# Designing an antibody interface against the toxin RelE

The starting design is an antibody Fv that sits across a strand surface and neighbouring loops of the addiction module toxin RelE, from the Microgenomates group.

Target sequence: MTTISFSKEAKKFLSKLNSADRNKIAKALKKISANPLVGEKLKGEYEGLFKLYAWPYRVIYGFEDTNKIVLVVTIGHRQGVYKK

Starting design: VH: QVQLVESGGGVVQPGRSLRLSCAASGFTFSNYRMHWVRQAPGKGLEWVAVIKSDGSTKYYTDSVKGRFTISRDNSKNTLYLQMNTLRAEDTAVYYCARGPGPRQPFSRGRLDVWGKGTTVTVSS VL: DIQMTQSPSSLSASVGDRVTITCRASQSVFEFLNWYQQKPGKAPKLLIYAGDNLQSGVPSRFSGSGSGTDFTLTISSLQPEDFATYYCQQGLFSSTTFGGGTKVEIK

In silico complex, binder last:
């Protein structure tokens, strides 16, 4: 089935969250695992990546459908992670 | 076997045009982003342009915008670089390189197959 | 644009030495940093992709580490055939960028 892998940056962010905020992220990851295409496609220089909100956070991720792998690229507050 | 072969290089005067070609074989060309990367004599690698697998989206380094056009013909497995208004600083070996397709997060941005290059010399 | 700064620009080392090359990005590129080897007169060859993934056919003495802005290529035991120039490249933006290169000379 779909495997969730985490970047080093995403793991670090998760390690700093309390259990309530980690649960918000877990719900978003469950949606992504069920349907990796659920997120909003990013445009421009970030084309090929997806965004899904877990308010007040968002998850930036990619999906490799050959091996059914999701890479969680970064997690952060809903602004500023991929600013130009 | 996977192969990229560039052609169309030569010696030209400033202000002239050249068209480079890159023939692809051994893989499904239409699934891959394709890049041009150049290297001036004794210098490092400089990315020039990329084209999406279906030809719909193109990006260029600033120094070539408005002068160079990347294109592809998926029916001929061929990548092109139209170089107009050539300048002395465009003198380089030009490499064709294969990028990944969309939605390949572990492969993002990697250039895993390279041609041998074709030399462009712009001098008066 | 994302600027890539490589260090050092050149180095000399003996066969068997551990060699470390660094690459710094002007903003986070997350995991999307690739390493290439280029020998004189040849096209570049992909060594490492996504920070620490070894490309097929590349000897295990090559390894990558880092994420975000700071990345390292390591050659654990330098061999005579490793005389080359090494480039990092950010793969986050479609408008990709190479570092300035590190020339490794064997003494």
């Amino acid at each position: 089935m779909t495997t969730i892998s985490f970047s080093k940056e995403a793991k670090k962010f998760l390690s700093k969250l309390n259990s309530a905020d980690r649960n918000k992220i877990a719900k978003a990851l469950k949606k992504i695992s069920a349907n990796p295409l659920v997120g909003e496609k990013l445009k421009g220089e970030y084309e090929g990546l997806f965004k899904l909100y877990a308010w007040p956070y968002r998850v930036i991720y990619g999906f490799e459908d050959t091996n059914k792998i999701v890479l969680v690229v970064t997690i952060g507050h809903r602004q500023g992670v991929y600013k130009k | 076997q996977v192969q990229l072969v560039e052609s169309g290089g030569g010696v030209v005067q400033p202000g002239r045009s050249l068209r480079l070609s890159c023939a692809a074989s051994g893989f499904t060309f239409s699934n891959y982003r394709m890049h041009w990367v150049r290297q001036a004599p004794g210098k490092g690698l400089e990315w020039v342009a990329v084209i999406k697998s279906d030809g719909s989206t193109k990006y260029y380094t600033d120094s070539v915008k408005g002068r160079f056009t990347i294109s592809r013909d998926n029916s001929k497995n061929t990548l092109y670089l139209q170089m107009n208004t050539l300048r002395a600083e465009d003198t380089a070996v030009y490499y064709c390189a294969r990028g990944p397709g969309p939605r390949q997060p572990f492969s993002r941005g990697r250039l895993d197959v390279w041609g041998k290059g074709t030399t462009v010399t712009v001098s008066s | 644009d994302i600027q890539m700064t490589q260090s050092p620009s050149s180095l000399s080392a003996s066969v068997g030495d551990r060699v470390t090359i660094t690459c710094r990005a002007s903003q986070s590129v997350f995991e999307f940093l690739n390493w290439y080897q280029q020998k004189p007169g040849k096209a570049p060859k992909l060594l490492i992709y996504a920070g620490d993934n070894l490309q097929s056919g590349v000897p295990s003495r090559f390894s990558g580490s880092g994420s975000g802005t700071d990345f390292t290529l390591t050659i654990s035991s330098l061999q005579p055939e490793d005389f080359a120039t090494y480039y990092c490249q950010q793969g986050l933006f479609s408008s990709t960028t190479f570092g300035g290169g590190t020339k490794v000379e064997i003494k």

Numbering runs sequentially along each chain, and binder residues are marked heavy or light. Heavy CDR-H3 lies on the strands around target F63, E64 and L71. Light CDR-L1 reaches from target V73 to the helix bearing K8 and E9. Both chains meet the acidic target loop around E45 and E47.

Every structure and binding effect here comes from computation, not experiment. Each design is built on, and compared with, the best so far, called the incumbent.

## The strand surface and the acidic loop

Problem 1. What do heavy R103L and light F93R do together?

Solution. The pair is predicted to be advantageous and becomes the incumbent. Light R93 keeps phenylalanine's packing on target E45 and Y46, adding a salt bridge to E45 and a hydrogen bond to Y46. Heavy 103 only grazes the target before and after, while heavy R108 gains packing on target Y46. Neither replacement can be credited alone.

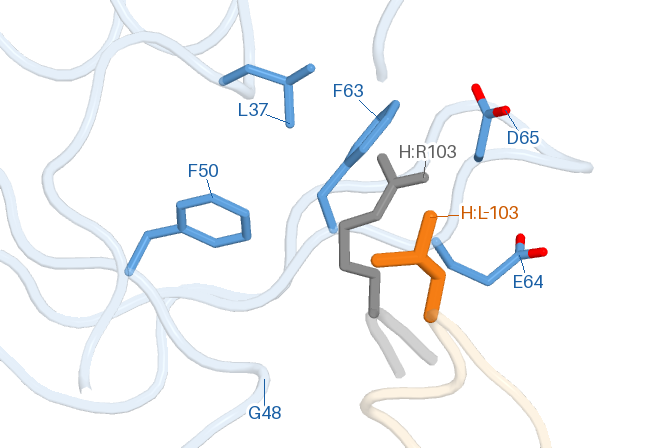
Heavy R103L near target F63, E64 and D65, with the old side chain gray, the new one orange and target residues blue. Throughout, dashed lines are the polar contacts of just the one model drawn; the description keeps to bonds found in a majority of the models.

Problem 2. How does light F32L fare?

Solution. It is predicted to be very damaging and is discarded. The CDR-L1 phenylalanine rests on target L71 and V73, whereas leucine hardly reaches L71. Heavy P105 also loses its packing on target E64 and L71. This hydrophobic patch probably needs the ring's breadth.

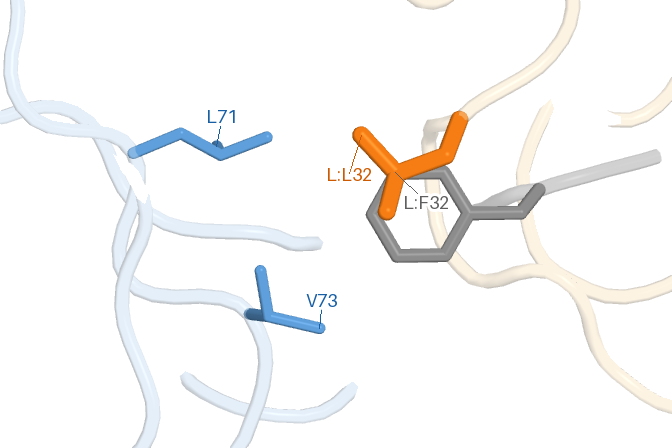
Light F32L beside target L71 and V73.

Problem 3. What follows from light S28K with light R93D?

Solution. These are expected to hurt badly, and the incumbent stays. No reliable bound arrangement emerges, so the new contacts are unknown. Light S28 had hydrogen-bonded to target E9, and light R93 had paired with target E45. An aspartate might repel that glutamate, though the lysine could also contribute.

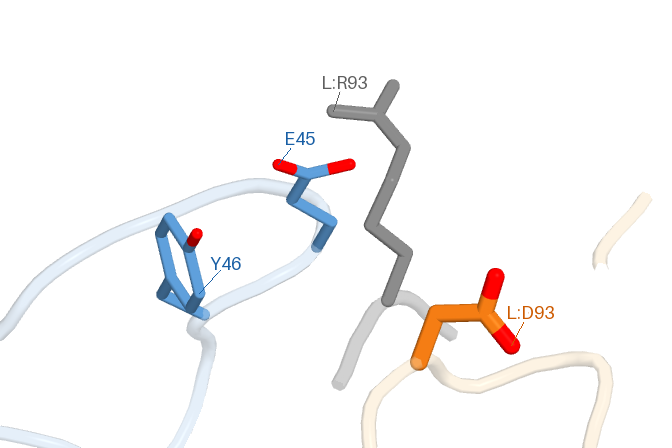
Light R93D beside target E45 and Y46.

Problem 4. What happens with heavy L103V and light F30R?

Solution. The pair is predicted to destabilize the complex greatly and is dropped. The antibody cannot be placed with confidence. Heavy L103 had little contact to lose, but light F30 had covered target E9, V73 and T74. Exchanging that flat ring for a flexible, charged chain is the likelier cause.

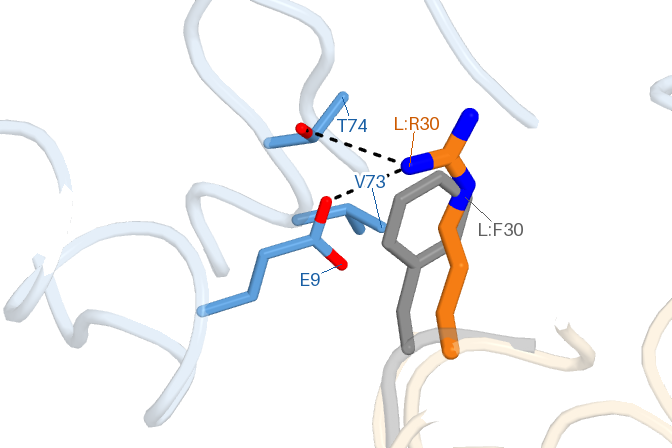
Light F30R beside target E9, V73 and T74.

Problem 5. How do heavy R108V and light S95G affect binding?

Solution. They are predicted to be severely damaging and are not kept. The binding position again becomes uncertain. Heavy R108 had hydrogen-bonded to the backbone of target E45 and E47 while lying against Y46 and L49, and light S95 had hydrogen-bonded to E45. Neither new side chain can form such bonds, which may leave the loop unanchored.

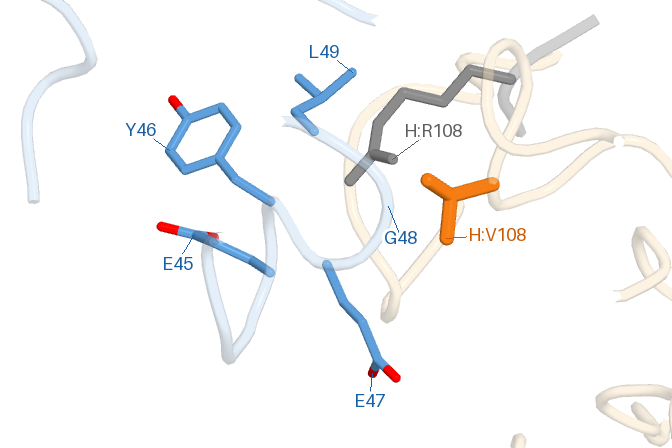
Heavy R108V beside the target loop from E45 to L49.

Problem 6. What is the effect of heavy F106W with light D52Y?

Solution. The combination is expected to hurt, so the incumbent stands. Heavy F106 touches target I69 and L71, but tryptophan keeps only L71. In CDR-L2, tyrosine gives up aspartate's salt bridge to target K8 and finds no lasting contact. A poorer fit of the larger ring is plausible, though the two effects are not separated.

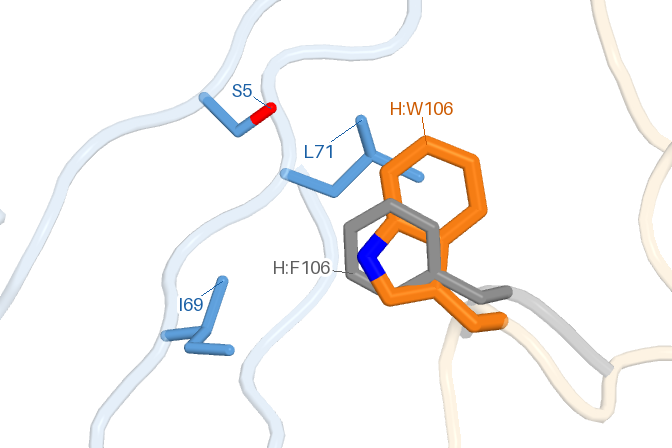
Heavy F106W beside target I69 and L71.

Problem 7. What about heavy Y59N and light R93V?

Solution. This design is predicted to destabilize the complex and is set aside. Heavy Y59, in CDR-H2, packs on target G44 and E45 and hydrogen-bonds to the G44 backbone; asparagine loses all of this. Light V93 still touches target E45 and Y46, without arginine's polar bonds. Short, branched valine may cover the loop less well, but the cause remains open.

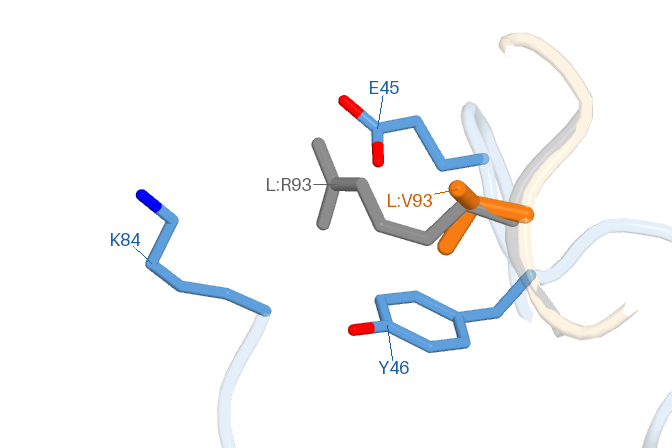
Light R93V beside target E45 and Y46.

## CDR-H3 and CDR-L1 along the strands

Problem 8. What comes of heavy G101R with light F30Y?

Solution. The pair is predicted to be highly advantageous and becomes the incumbent. Where glycine made no steady contact, heavy R101 forms a salt bridge with target D65 and a hydrogen bond to T66. Heavy L103 gains a backbone bond to target D65, and heavy F106 packs on target E64. Light Y30 keeps the old ring's contacts, while light D52 loses its bridge to target K8. Closer seating of CDR-H3 may explain the gain, though neither replacement is tested alone.

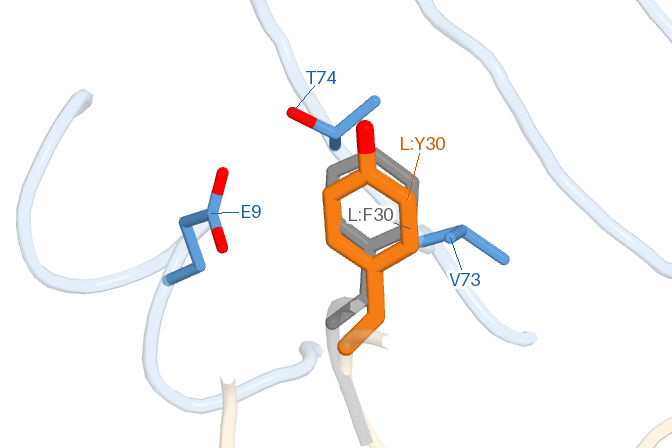
Light F30Y beside target E9, V73 and T74.

Problem 9. How do heavy L103S and light Y30T compare with the incumbent?

Solution. They are expected to hurt greatly and are rejected. Serine loses leucine's packing on target F50 and D65 and its backbone bond to D65, and heavy R101 lets go of target D65 and T66. Threonine keeps only target V73 among the tyrosine's partners. Both side chains are probably too small to cover their surfaces.

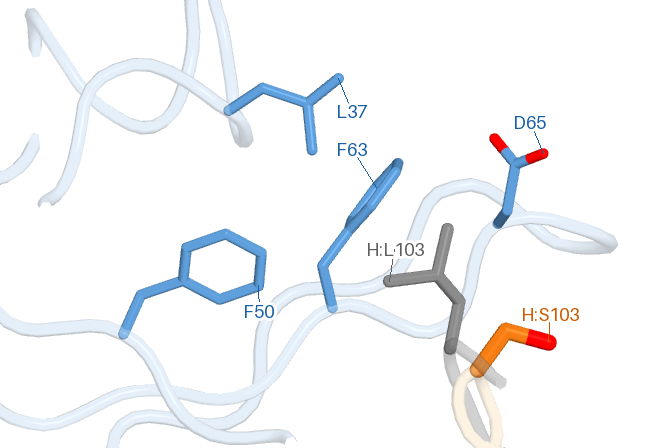
Heavy L103S beside target F50, F63 and D65.

Problem 10. What does heavy P105V do?

Solution. It is predicted to stabilize the complex and is carried forward. Valine preserves proline's packing on target G62, F63, E64 and L71, and adds hydrogen bonds from its backbone to F63 and E64. Heavy Q104 and F106 gain backbone bonds to that same stretch, and heavy L103 reaches target L37, although heavy R101 loses target T66. Proline has a constrained backbone and no amide hydrogen, so replacing it probably lets the loop pair with the strand.

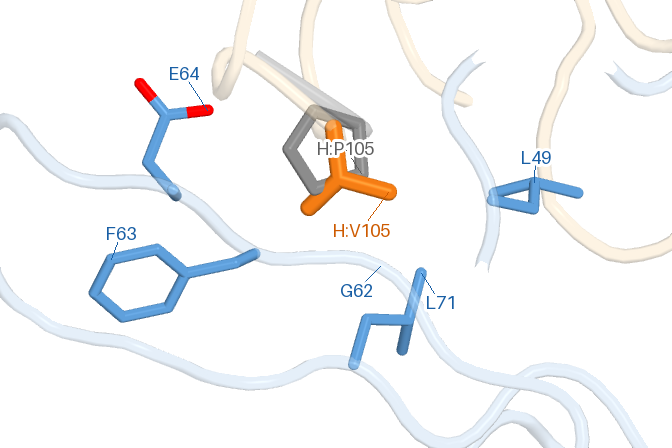
Heavy P105V beside target G62, F63, E64 and L71.

## Around target E45, E47 and D65

Problem 11. What happens with light R93L alone?

Solution. It is predicted to be tolerated, with no clear gain, so arginine stays. Leucine keeps the packing on target E45 and Y46 but loses the salt bridge and hydrogen bond. Packing thus seems sufficient here, which cautions against crediting that bridge for the first design's gain.

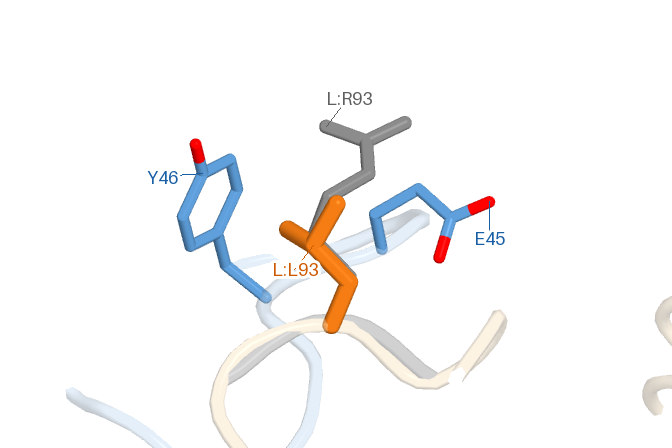
Light R93L beside target E45 and Y46.

Problem 12. How do heavy R33P and heavy T57F fare?

Solution. They are expected neither to help nor to hurt, and the incumbent remains. Proline removes the CDR-H1 salt bridge to target E47. Phenylalanine packs on target G44 and E47, where threonine only brushed E47. New packing may offset the lost bridge, or neither may matter much.

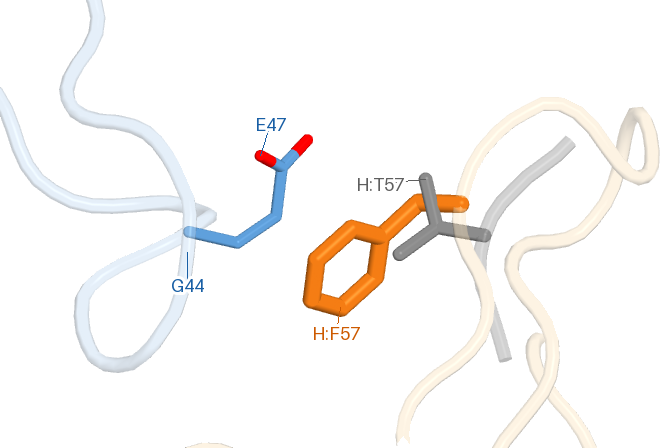
Heavy T57F beside target G44 and E47.

Problem 13. What results from heavy L103Y with light R93L?

Solution. The pair is predicted to be tolerated but is not adopted. Tyrosine reproduces leucine's packing on target L37, F50, F63 and D65, and its backbone bond to D65. Light L93 again packs without polar bonds. Since that replacement alone changed little, heavy 103 appears to accept either large side chain.

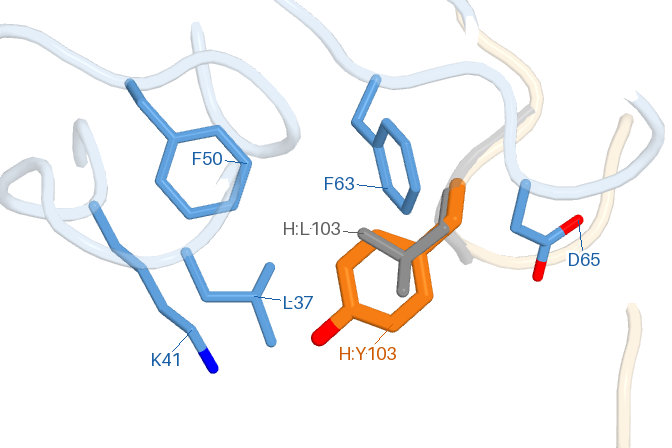
Heavy L103Y beside target L37, F50, F63 and D65.

Problem 14. What do light G51A and light S95R change?

Solution. They are predicted to leave stability about the same and are not retained. Light 51 has no steady target contact in either form. Light R95 keeps the backbone bond to target E45 and trades serine's side-chain hydrogen bond for packing and a salt bridge. With light R93 already there, another positive charge may add little.

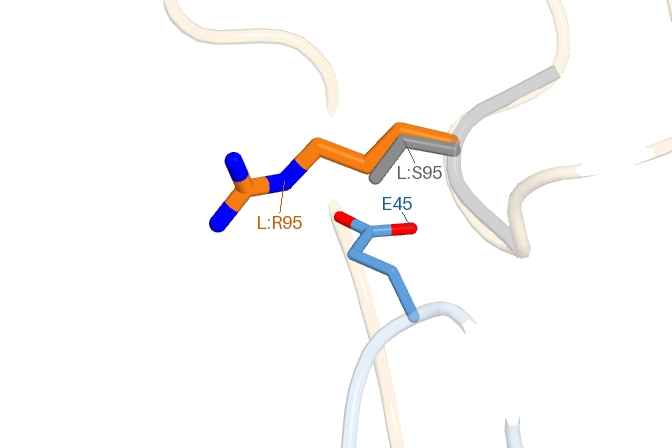
Light S95R beside target E45.

Problem 15. What is the effect of heavy Y59G?

Solution. It is predicted to be tolerated, and the incumbent is unchanged. Glycine loses the packing on target G44 and E45 and the hydrogen bond to G44, so these look dispensable. That shifts suspicion in design 7 toward light R93V, although the incumbent differed then and asparagine may have its own cost.

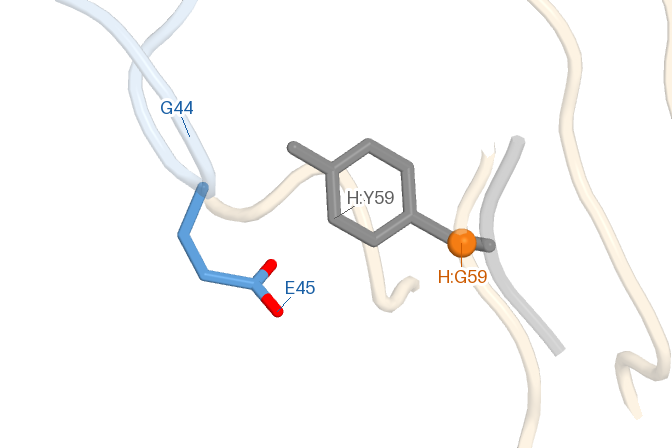
Heavy Y59G beside target G44 and E45.

Problem 16. What follows from heavy R33K and heavy S107E?

Solution. Together they are expected to make little difference and are not kept. Lysine preserves the salt bridge to target E47. Glutamate puts a negative charge near target E64, which serine merely skimmed. Heavy R101 loses its bridge to target D65, while heavy Q104 gains contacts with target E64 and T66 that perhaps compensate.

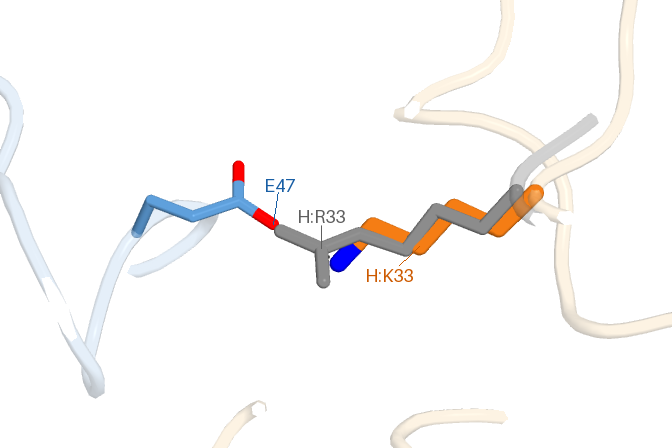
Heavy R33K beside target E47.

Problem 17. How does heavy R33K fare with light S94P?

Solution. This design is predicted to be tolerated without displacing the incumbent. Lysine again pairs with target E47. Proline still packs on target E45 but loses serine's hydrogen bonds to it, and light R93 loses its bond to target Y46. The contacts do not explain why this costs so little.

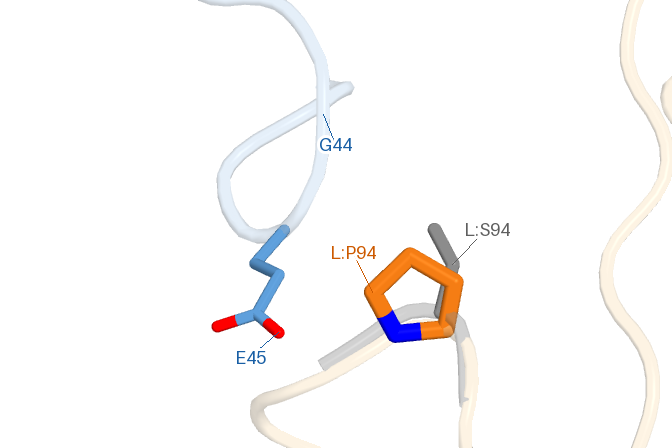
Light S94P beside target G44 and E45.

## The whole interface

Design 10 is the best overall, carrying heavy G101R, R103L and P105V with light F30Y and F93R. It is predicted to bind far better than the start, with a confidently modelled interface.

Final design: VH: QVQLVESGGGVVQPGRSLRLSCAASGFTFSNYRMHWVRQAPGKGLEWVAVIKSDGSTKYYTDSVKGRFTISRDNSKNTLYLQMNTLRAEDTAVYYCARGPRPLQVFSRGRLDVWGKGTTVTVSS VL: DIQMTQSPSSLSASVGDRVTITCRASQSVYEFLNWYQQKPGKAPKLLIYAGDNLQSGVPSRFSGSGSGTDFTLTISSLQPEDFATYYCQQGLRSSTTFGGGTKVEIK

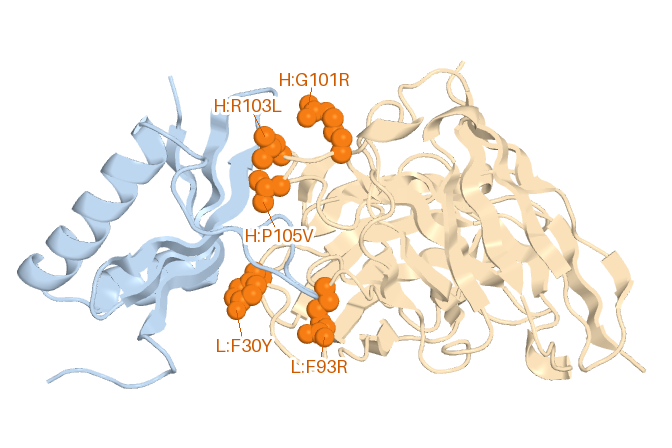
The final complex, with the target pale blue, the binder pale orange and side chains that differ from the start as orange spheres.

The predictions favor a binder that covers the target's strands and pairs with their backbone. That means aromatic rings at light 30 and 32, over target V73 and L71, and valine rather than proline at heavy 105, alongside target F63. Leucine or tyrosine suits heavy 103, and phenylalanine is the safer choice at heavy 106. Arginine at heavy 101, facing target D65, belongs to the largest gain, though its own share is unknown.

At the acidic loop, the predictions favor keeping heavy R108 and placing arginine or leucine at light 93. Heavy 33 and 59 and light 94 appear more forgiving, and an added salt bridge need not help. Avoid shrinking the ring at light 32. On the less certain evidence of paired replacements, also avoid non-aromatic residues at light 30, small ones at heavy 103 or 108, and aspartate or valine at light 93.